The target was a bacterial protein annotated as a haem-binding uptake, Tiki superfamily, ChaN domain-containing protein; the sequence used may represent a single domain.

Target sequence: MIQEYSFGKIKIDDNEYNHDVQLMAGEVMPWRRAESHFFTQDELIGVIKGRTPKIIVIGNGHDGVMKVDQKVVDYCHENNIELKMDITGRAKDIYNELDEQKKEVLGLFHLTC

The binder was a 77-residue miniprotein.

Starting sequence: QDLSPEQARAVSEIRYDGRWARLERVGDDPNARRFVFDGETFEARLRKTDSGNIYVMVRDPAGTTTARAYDLRLENQ

Computed backbone of the complex, before any changes:
């Protein structure tokens, strides 16, 4: 469960992280991209590897500066994945609600701008 | 990618949360739409994949964007 978020910092299950994160089913992993404010289809494919999310929630930064490539949105549609995007402060709440409902949701959270 | 202007103009309604709502144009781009649901205005953008599959990006009044294959109706001339 995501407990707190502020610029550059997220608290999940009593642990604080100061880097971008992937979150699914209580597992936290780093979320790394070639460019800090851009997320690509190839990067999404690498993120999903070995998992079968039905919903992806993307927090695109405190101020929504991170851009999600349209090919990411296209890929999610082609693979029957519902995509939700918002600024990270709201995206974390969307993630928590879906995870509490036991949905197969993957959260991707950009923590800075 | 955008639908062609001809394809986009044919789209008249979106099914949102089990109910049909009329998609109104926003300016000159026929892929940029809006609809009213429960007294609130939603933004919608019509899109297609490289394989031609149509989906919609819907932004709710809170600012959350959801992309999915919403049911659509085509307008009869």
């Amino acid at each position: 469960m995501i407990q707190e978020y502020s610029f550059g910092k997220i608290k999940i299950d009593d642990n604080e992280y100061n880097h971008d994160v992937q979150l699914m089913a209580g597992e936290v992993m780093p979320w790394r991209r070639a460019e800090s404010h851009f997320f690509t289809q190839d990067e999404l494919i690498g993120v999903i590897k070995g998992r079968t999310p039905k919903i992806i929630v993307i927090g695109n930064g405190h101020d929504g500066v991170m851009k999600v490539d349209q090919k990411v949105v296209d890929y999610c549609h082609e693979n029957n994945i519902e995509l939700k995007m918002d600024i990270t402060g709201r995206a974390k709440d969307i993630y928590n609600e879906l995870d509490e409902q036991k949905k197969e949701v993957l959260g991707l959270f950009h923590l800075t701008c | 990618q955008d639908l062609s202007p001809e394809q986009a103009r044919a789209v008249s309604e979106i099914r949102y949360d089990g109910r049909w709502a009329r998609l109104e144009r926003v300016g000159d781009d026929p892929n940029a739409r809006r609809f009213v649901f429960d007294g609130e205005t939603f933004e919608a953008r019509l899109r297609k994949t490289d394989s031609g599959n149509i989906y919609v990006m819907v932004r709710d009044p809170a600012g959350t964007t959801t992309a999915r294959a919403y049911d659509l109706r085509l307008e009869n001339q």

The site comprised a target helix bearing Q70, V73, D74, H77 and E78, the adjoining strand from E82 to D86, and R90 and I94 on a further helix. In the starting design, binder strand 6 paired with the target strand, while strands 4 and 5 and the loop between them faced the first helix.

All structures were predicted, and the effect of each substitution was inferred from those predictions rather than measured. Each mutant was made from and compared with the parent, meaning the best design up to that point.

## Mutant 1: R9A

Binder R9, in helix 1, had no consistent contact with the target. With alanine in its place, the mutant was expected to bind about as well as the parent, which was kept. A9 also stayed clear of the target, which probably explains why the lost charge mattered little.

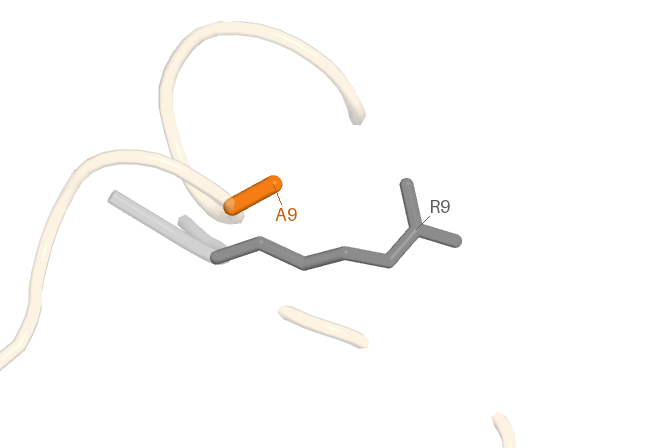
R9A, with no target residue near enough to draw; close-ups show the old side chain in gray, the new one in orange and target residues in blue. Only one of the repeated predictions is pictured each time, with dashes for its possible hydrogen bonds; some don't hold up in repeat predictions, and the text doesn't count them.

## Mutant 2: A67L+A69V

Binder A67, in strand 6, hydrogen-bonded backbone to backbone with target L83, and loop residue A69 grazed target H77. The double mutant was expected to be a weaker binder and was dropped. L67 kept the backbone bond and lay against target V73, C76, H77 and L83, while V69 made no lasting contact. Binder R68 reached target E82, but binder Y55 and T66 no longer rested against target D74 and E82, respectively. The bulkier leucine may have displaced its neighbors, although this mutant did not separate the two substitutions.

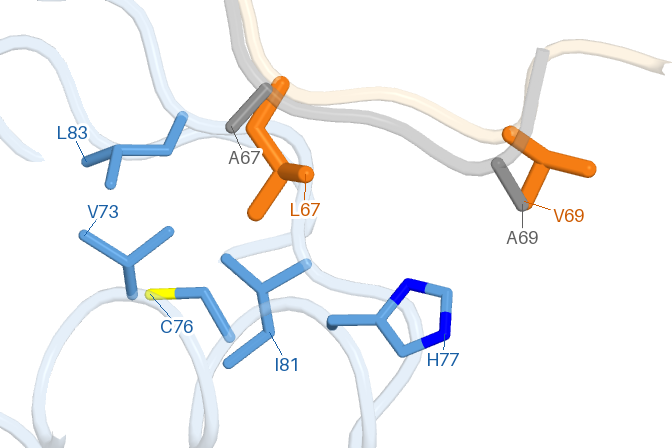
A67L+A69V with target V73, C76, H77, I81 and L83.

## Mutant 3: R47E

On strand 4, binder R47 rested against target Q70. Reversing its charge gave what was expected to be a much weaker binder, and the parent stayed. No reliable binding arrangement emerged. A short, acidic side chain may be poorly suited to a helix face that already carries target D74 and E78.

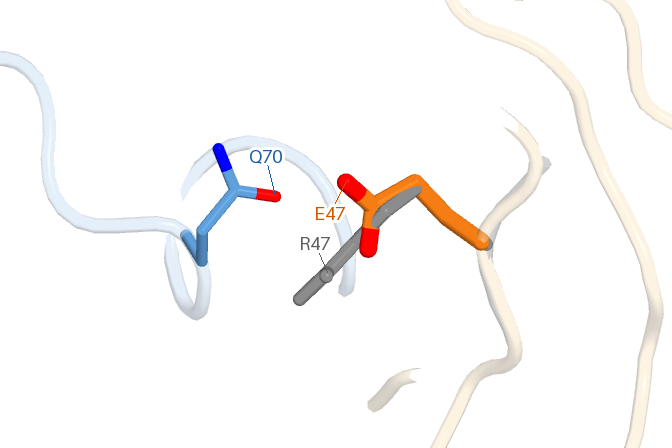
R47E, superimposed on the parent's pose, with target Q70.

## Mutant 4: Y55F+R68Y

Binder Y55, in strand 5, lay across target V73, D74 and H77 and hydrogen-bonded to D74. Binder R68, in a loop, only brushed target H77 and E82. This mutant was expected to be a far weaker binder and was discarded. Its position on the target could not be modelled with confidence. It lacked both the tyrosine hydroxyl and a positive charge near target E82, and either loss could have contributed.

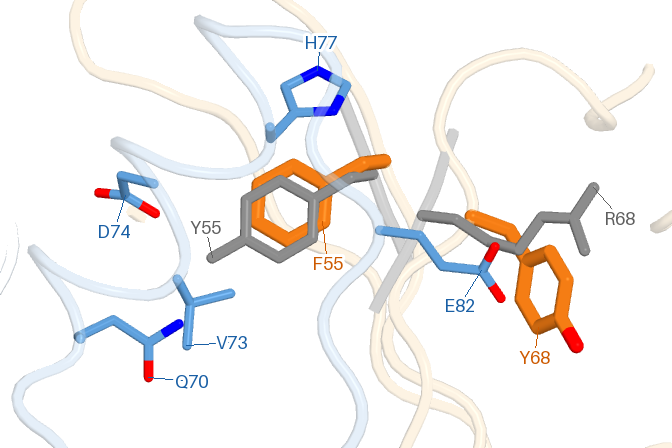
Y55F+R68Y with target Q70, V73, D74, H77 and E82.

## Mutant 5: T49E

Binder T49, in strand 4, touched target D74 and E78 and hydrogen-bonded to E78. Glutamate here was expected to make the design a much weaker binder, so threonine was retained. The model found no dependable placement for the mutant. A longer, negatively charged side chain beside two target carboxylates probably brought repulsion and crowding in place of a hydrogen bond.

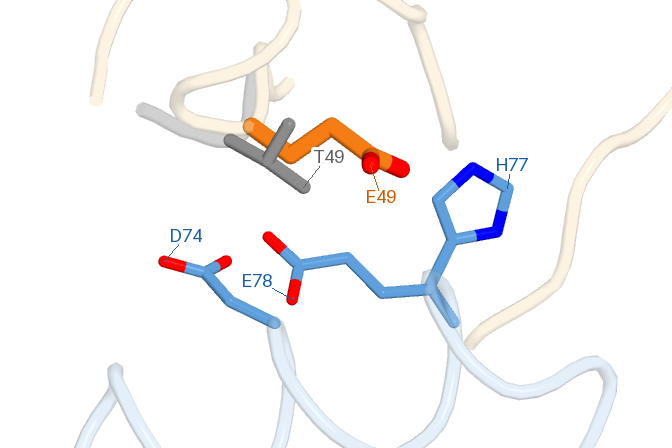
T49E with target D74, H77 and E78.

## Mutant 6: Q1T

The binder's N-terminal Q1 made only glancing contact with target D74. Predicted binding was essentially unchanged by threonine, and the parent was kept. T1 had no persistent contact, and binder R68 settled against target E82. The terminus appeared to contribute little.

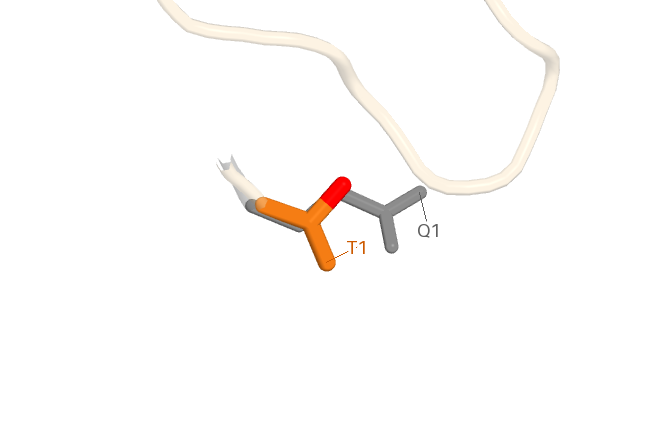
Q1T, with no target residue close enough to be shown.

## Mutant 7: D50E

Binder D50, in the loop between strands 4 and 5, sat close to the like charge of target D74. The mutant was expected to be neither a stronger nor a weaker binder and was not adopted. E50 made no stable contact, while binder T49 gained one with target H77. The nearby like charge had probably cost the parent little.

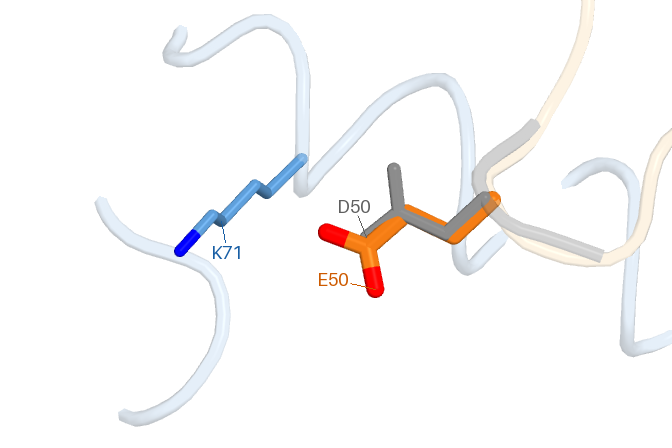
D50E with target K71.

## Mutant 8: A62R+T65I

Binder A62, in a loop, hydrogen-bonded through its backbone to target R90. Binder T65, in strand 6, both paired with the backbone of target M85 and lay against that residue. The mutant was expected to be a stronger binder and became the parent. Both positions kept these contacts, R62 brought a like charge near target R90, and binder R68 came to rest against target E82. Isoleucine is β-branched like threonine but nonpolar, so it plausibly suited both the strand and the methionine, though neither substitution was tested alone.

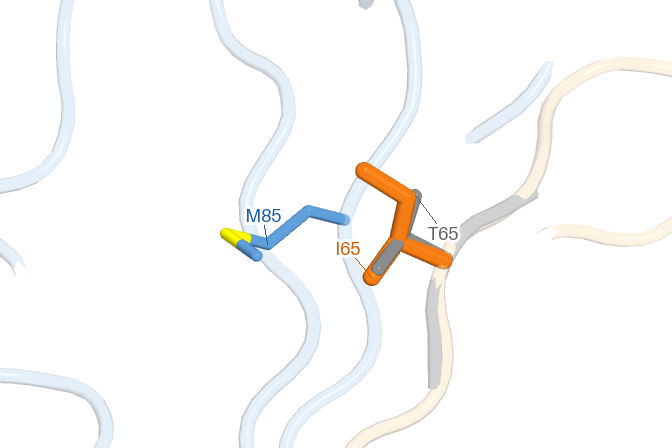
T65I with target M85.

## Mutant 9: D50A

In the new parent, binder D50 had no regular partner on the target. Trimming it to alanine left the expected binding about the same, and aspartate remained. A50 likewise made no consistent contact, suggesting that this side chain mattered little in this parent.

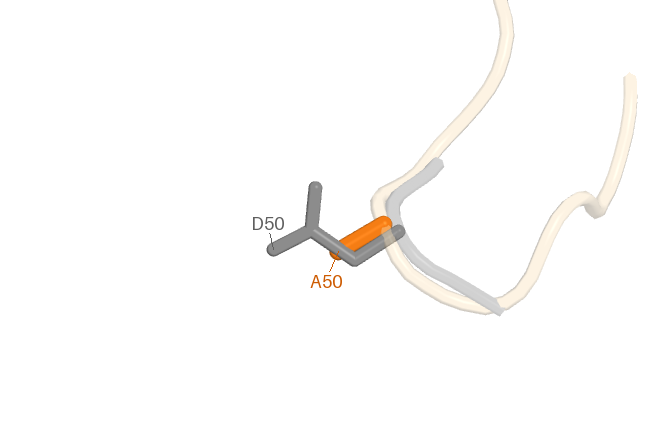
D50A, with no target residue within drawing range.

## Mutant 10: T49K+T66K

Binder T49 now touched target H77 and E78, still hydrogen-bonding to E78. Binder T66, in strand 6, lay against target E82 and K84 and hydrogen-bonded to K84. A far weaker binder was expected from the two lysines, and neither was carried forward. The predicted complex was too uncertain to assign contacts. K66 may have repelled target K84. Alternatively, since glutamate had also fared poorly at position 49, that spot may need a compact side chain more than a complementary charge.

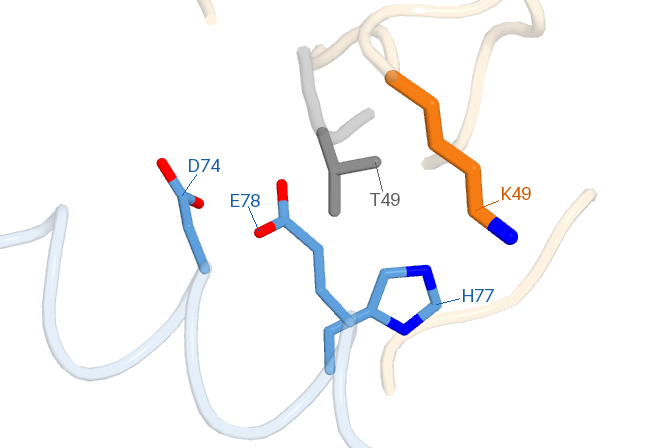
T49K with target D74, H77 and E78.

## Mutant 11: I54Y+R62E

Binder I54, in strand 5, was at the edge of contact with target H77, and binder R62 made its backbone hydrogen bond to the similarly charged target R90. The mutant was expected to be a much weaker binder and was set aside. Y54 still only skimmed target H77, and E62 kept the backbone bond without forming a salt bridge. Removing the like charge should have been favorable on simple electrostatic grounds, so the contacts did not explain this result.

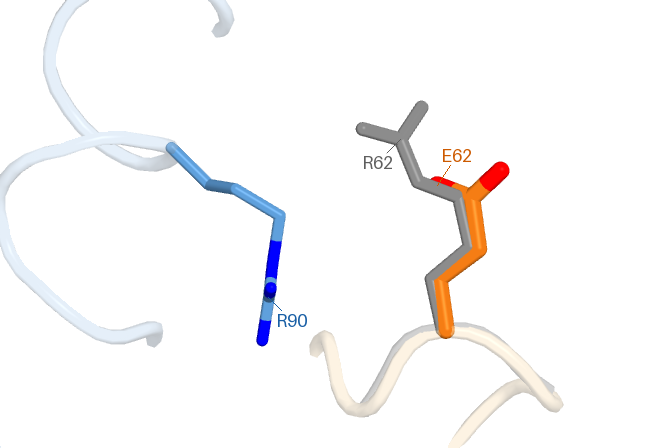
R62E with target R90.

## Mutant 12: Y55D

In this parent, binder Y55 hydrogen-bonded to target Q70 and D74 and covered V73, D74 and H77. With aspartate, the mutant was expected to be a comparable binder, and the parent was retained. D55 touched and hydrogen-bonded to target H77. Binder T49 lost target E78, and binder R62 lost its bond to target R90. Meanwhile, binder D50 formed a backbone hydrogen bond to target D74 despite their like charges, and binder T64 moved against target D86. This rearrangement may have offset the loss of the ring.

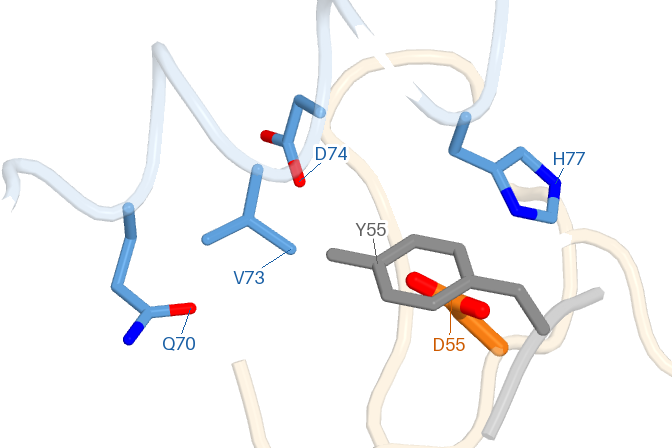
Y55D with target Q70, V73, D74 and H77.

## Mutant 13: I54R+M57T

Both binder positions were in strand 5 and made marginal contacts, I54 with target H77 and M57 with target Q70, V73 and M85. No appreciable change in binding was predicted, and the pair was not kept. R54 made a backbone hydrogen bond to target H77, while T57 just reached V73. Binder Y55 no longer rested against target D74, and binder D50 approached that like charge. Small gains and losses may have cancelled.

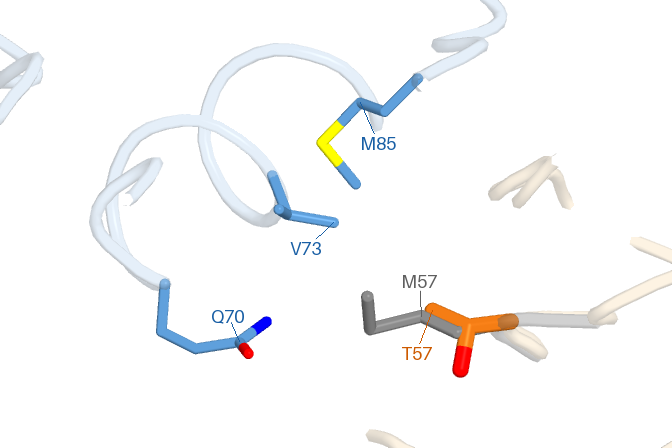
M57T with target Q70, V73 and M85.

## Mutant 14: S51R

Binder S51, in the loop between strands 4 and 5, hydrogen-bonded to target E78. The arginine mutant was expected to be a stronger binder and replaced the parent. R51 lay along target E78 and formed a salt bridge with it. The gain probably came from pairing opposite charges, with the loop giving a long side chain room that position 49 may have lacked.

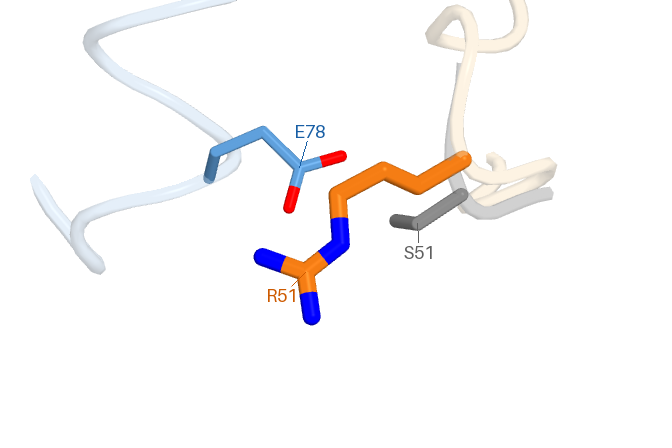
S51R with target E78.

## Mutant 15: R9A

The helix 1 substitution was repeated in the updated parent, where binder R9 still had no lasting target contact. Expected binding was again about the same, so R9 stayed. A9 found no partner either, consistent with a position outside the interface.

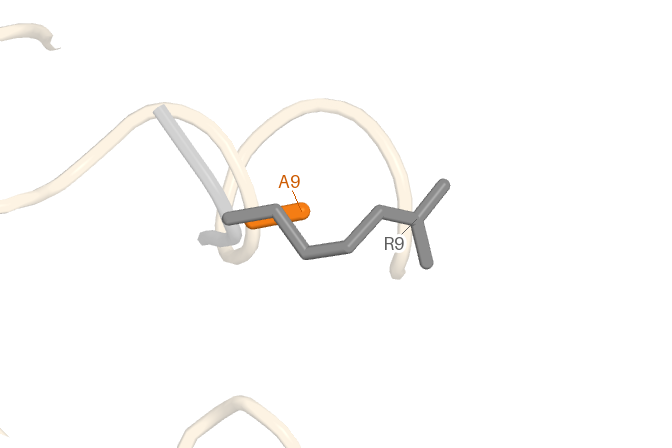
R9A, with no target residue near enough to appear.

## Mutant 16: R47F

Binder R47, in strand 4, still leaned on target Q70. Phenylalanine was expected to yield a stronger binder, and this mutant became the parent. F47 also lay against target Q70, and binder D50 gained a salt bridge with target K71. A flat ring may cover the glutamine better than a flexible arginine does, and may have helped position the neighboring loop. Taken with R47E, this suggested that the position needed a broad contact surface rather than a positive charge.

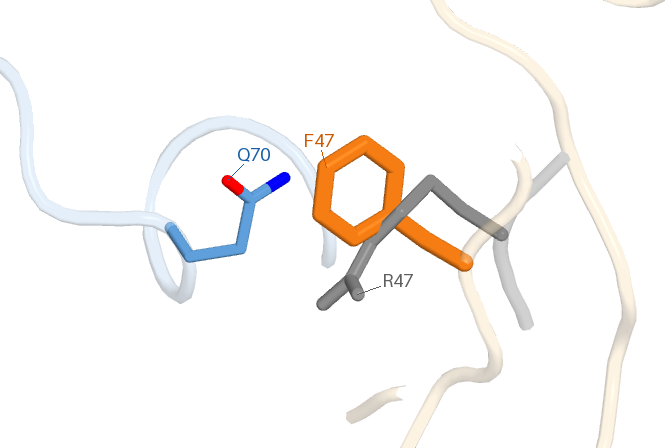
R47F with target Q70.

## Mutant 17: A67L

Binder A67, whose backbone paired with target L83, was now substituted on its own. The result was expected to be a weaker binder, and alanine was kept. L67 again preserved the backbone bond and pressed against target V73, C76, H77 and L83. Binder T66 again lost contact with target E82, and binder R68 came near the like charge of target K84. Leucine alone was thus unfavorable despite its added nonpolar contacts, possibly because its bulk shifted the paired strand.

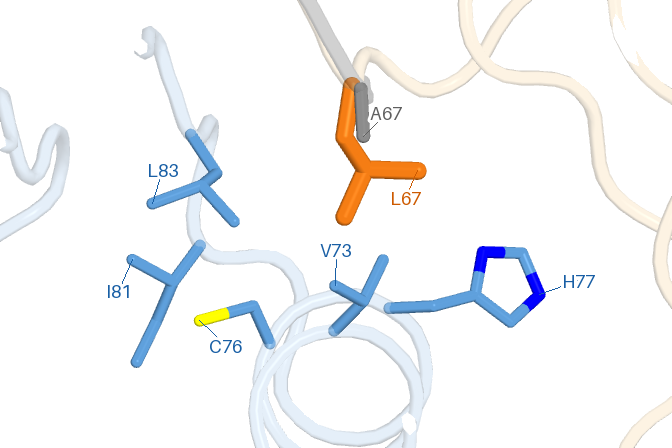
A67L with target V73, C76, H77, I81 and L83.

## Mutant 18: D50E+Y55R

Binder D50 now formed a salt bridge with target K71, while binder Y55 hydrogen-bonded to target Q70 and D74 and spanned V73, D74 and H77. Together, the substitutions were expected to give a far weaker binder, and they were rejected. E50 lost the salt bridge and sat near the like charge of target D74, and R55 touched only target H77. Unlike D55 earlier, R55 made no replacement hydrogen bond. D50E had been neutral before the salt bridge existed, so either substitution could have mattered here.

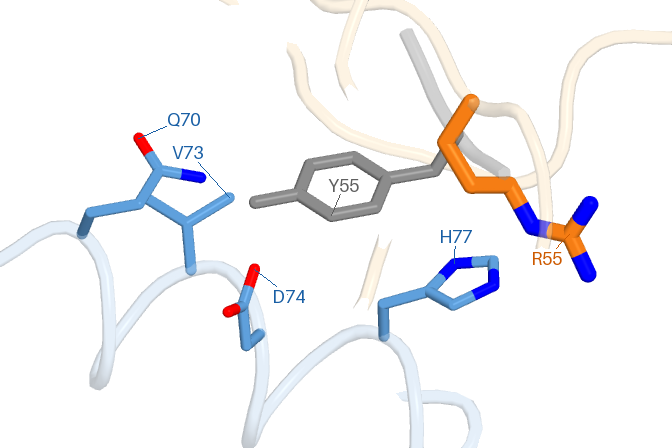
Y55R with target Q70, V73, D74 and H77.

## Mutant 19: I65A

Binder I65, in strand 6, lay against target M85 and hydrogen-bonded to it backbone to backbone. Shortened to alanine, it was expected to give a much weaker binder, and the parent stood. No trustworthy arrangement of the complex was obtained. Alanine can make the same backbone bond, so the likely causes were lost side-chain contact with the methionine and a lower tendency to form a strand.

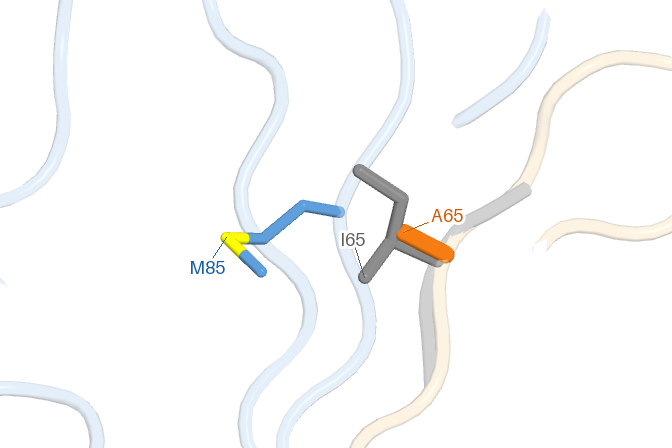
I65A with target M85.

## Final design and target preferences

The best design overall was mutant 16, which carried R47F+S51R+A62R+T65I. It was expected to be a much stronger binder than the starting design, and its interface was predicted with confidence.

Final sequence: QDLSPEQARAVSEIRYDGRWARLERVGDDPNARRFVFDGETFEARLFKTDRGNIYVMVRDPRGTITARAYDLRLENQ

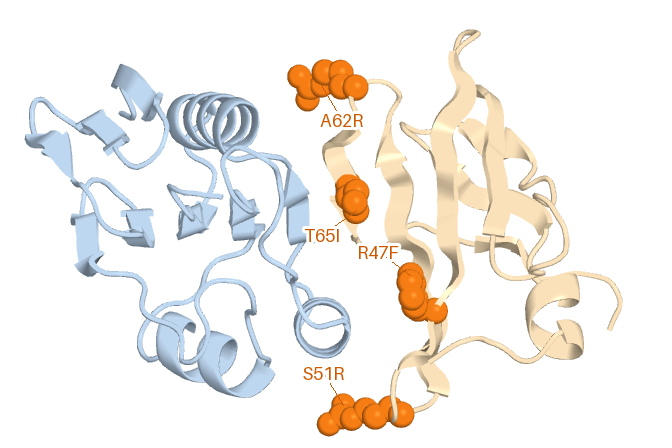
The final complex, with the target in pale blue, the binder in pale orange and side chains that differ from the start as orange spheres.

Along the target strand, the predictions favored backbone pairing of binder positions 65 and 67 with target M85 and L83. Position 65 suited a β-branched side chain, with isoleucine in the best design, whereas position 67 did better with alanine than leucine. Around them, binder T64 hydrogen-bonded to target D86 and touched I94, binder T66 hydrogen-bonded to target K84, and binder R68 formed a salt bridge with target E82. These three positions were never varied alone, and the contribution of binder R62 remained unresolved.

Along the target helix, the predictions favored an aromatic ring at binder position 47 against target Q70, a compact hydrogen-bond donor at 49 and an arginine at 51, with the last two joining binder N53 around target E78. Binder Y55 covered target V73, D74 and H77 and hydrogen-bonded to Q70 and D74, although aspartate was tolerated there in an earlier parent. Binder M57 rested on target V73, and binder D50 paired with target K71 once F47 was present.

The predictions argued against glutamate at binder positions 47 or 49, added bulk at 67 and truncation at 65, and they gave no reason to alter positions 1 or 9. Overall, they favored an undisturbed strand pairing, close nonpolar cover for target Q70 and M85, and a positive charge reaching target E78 from the adjacent binder loop.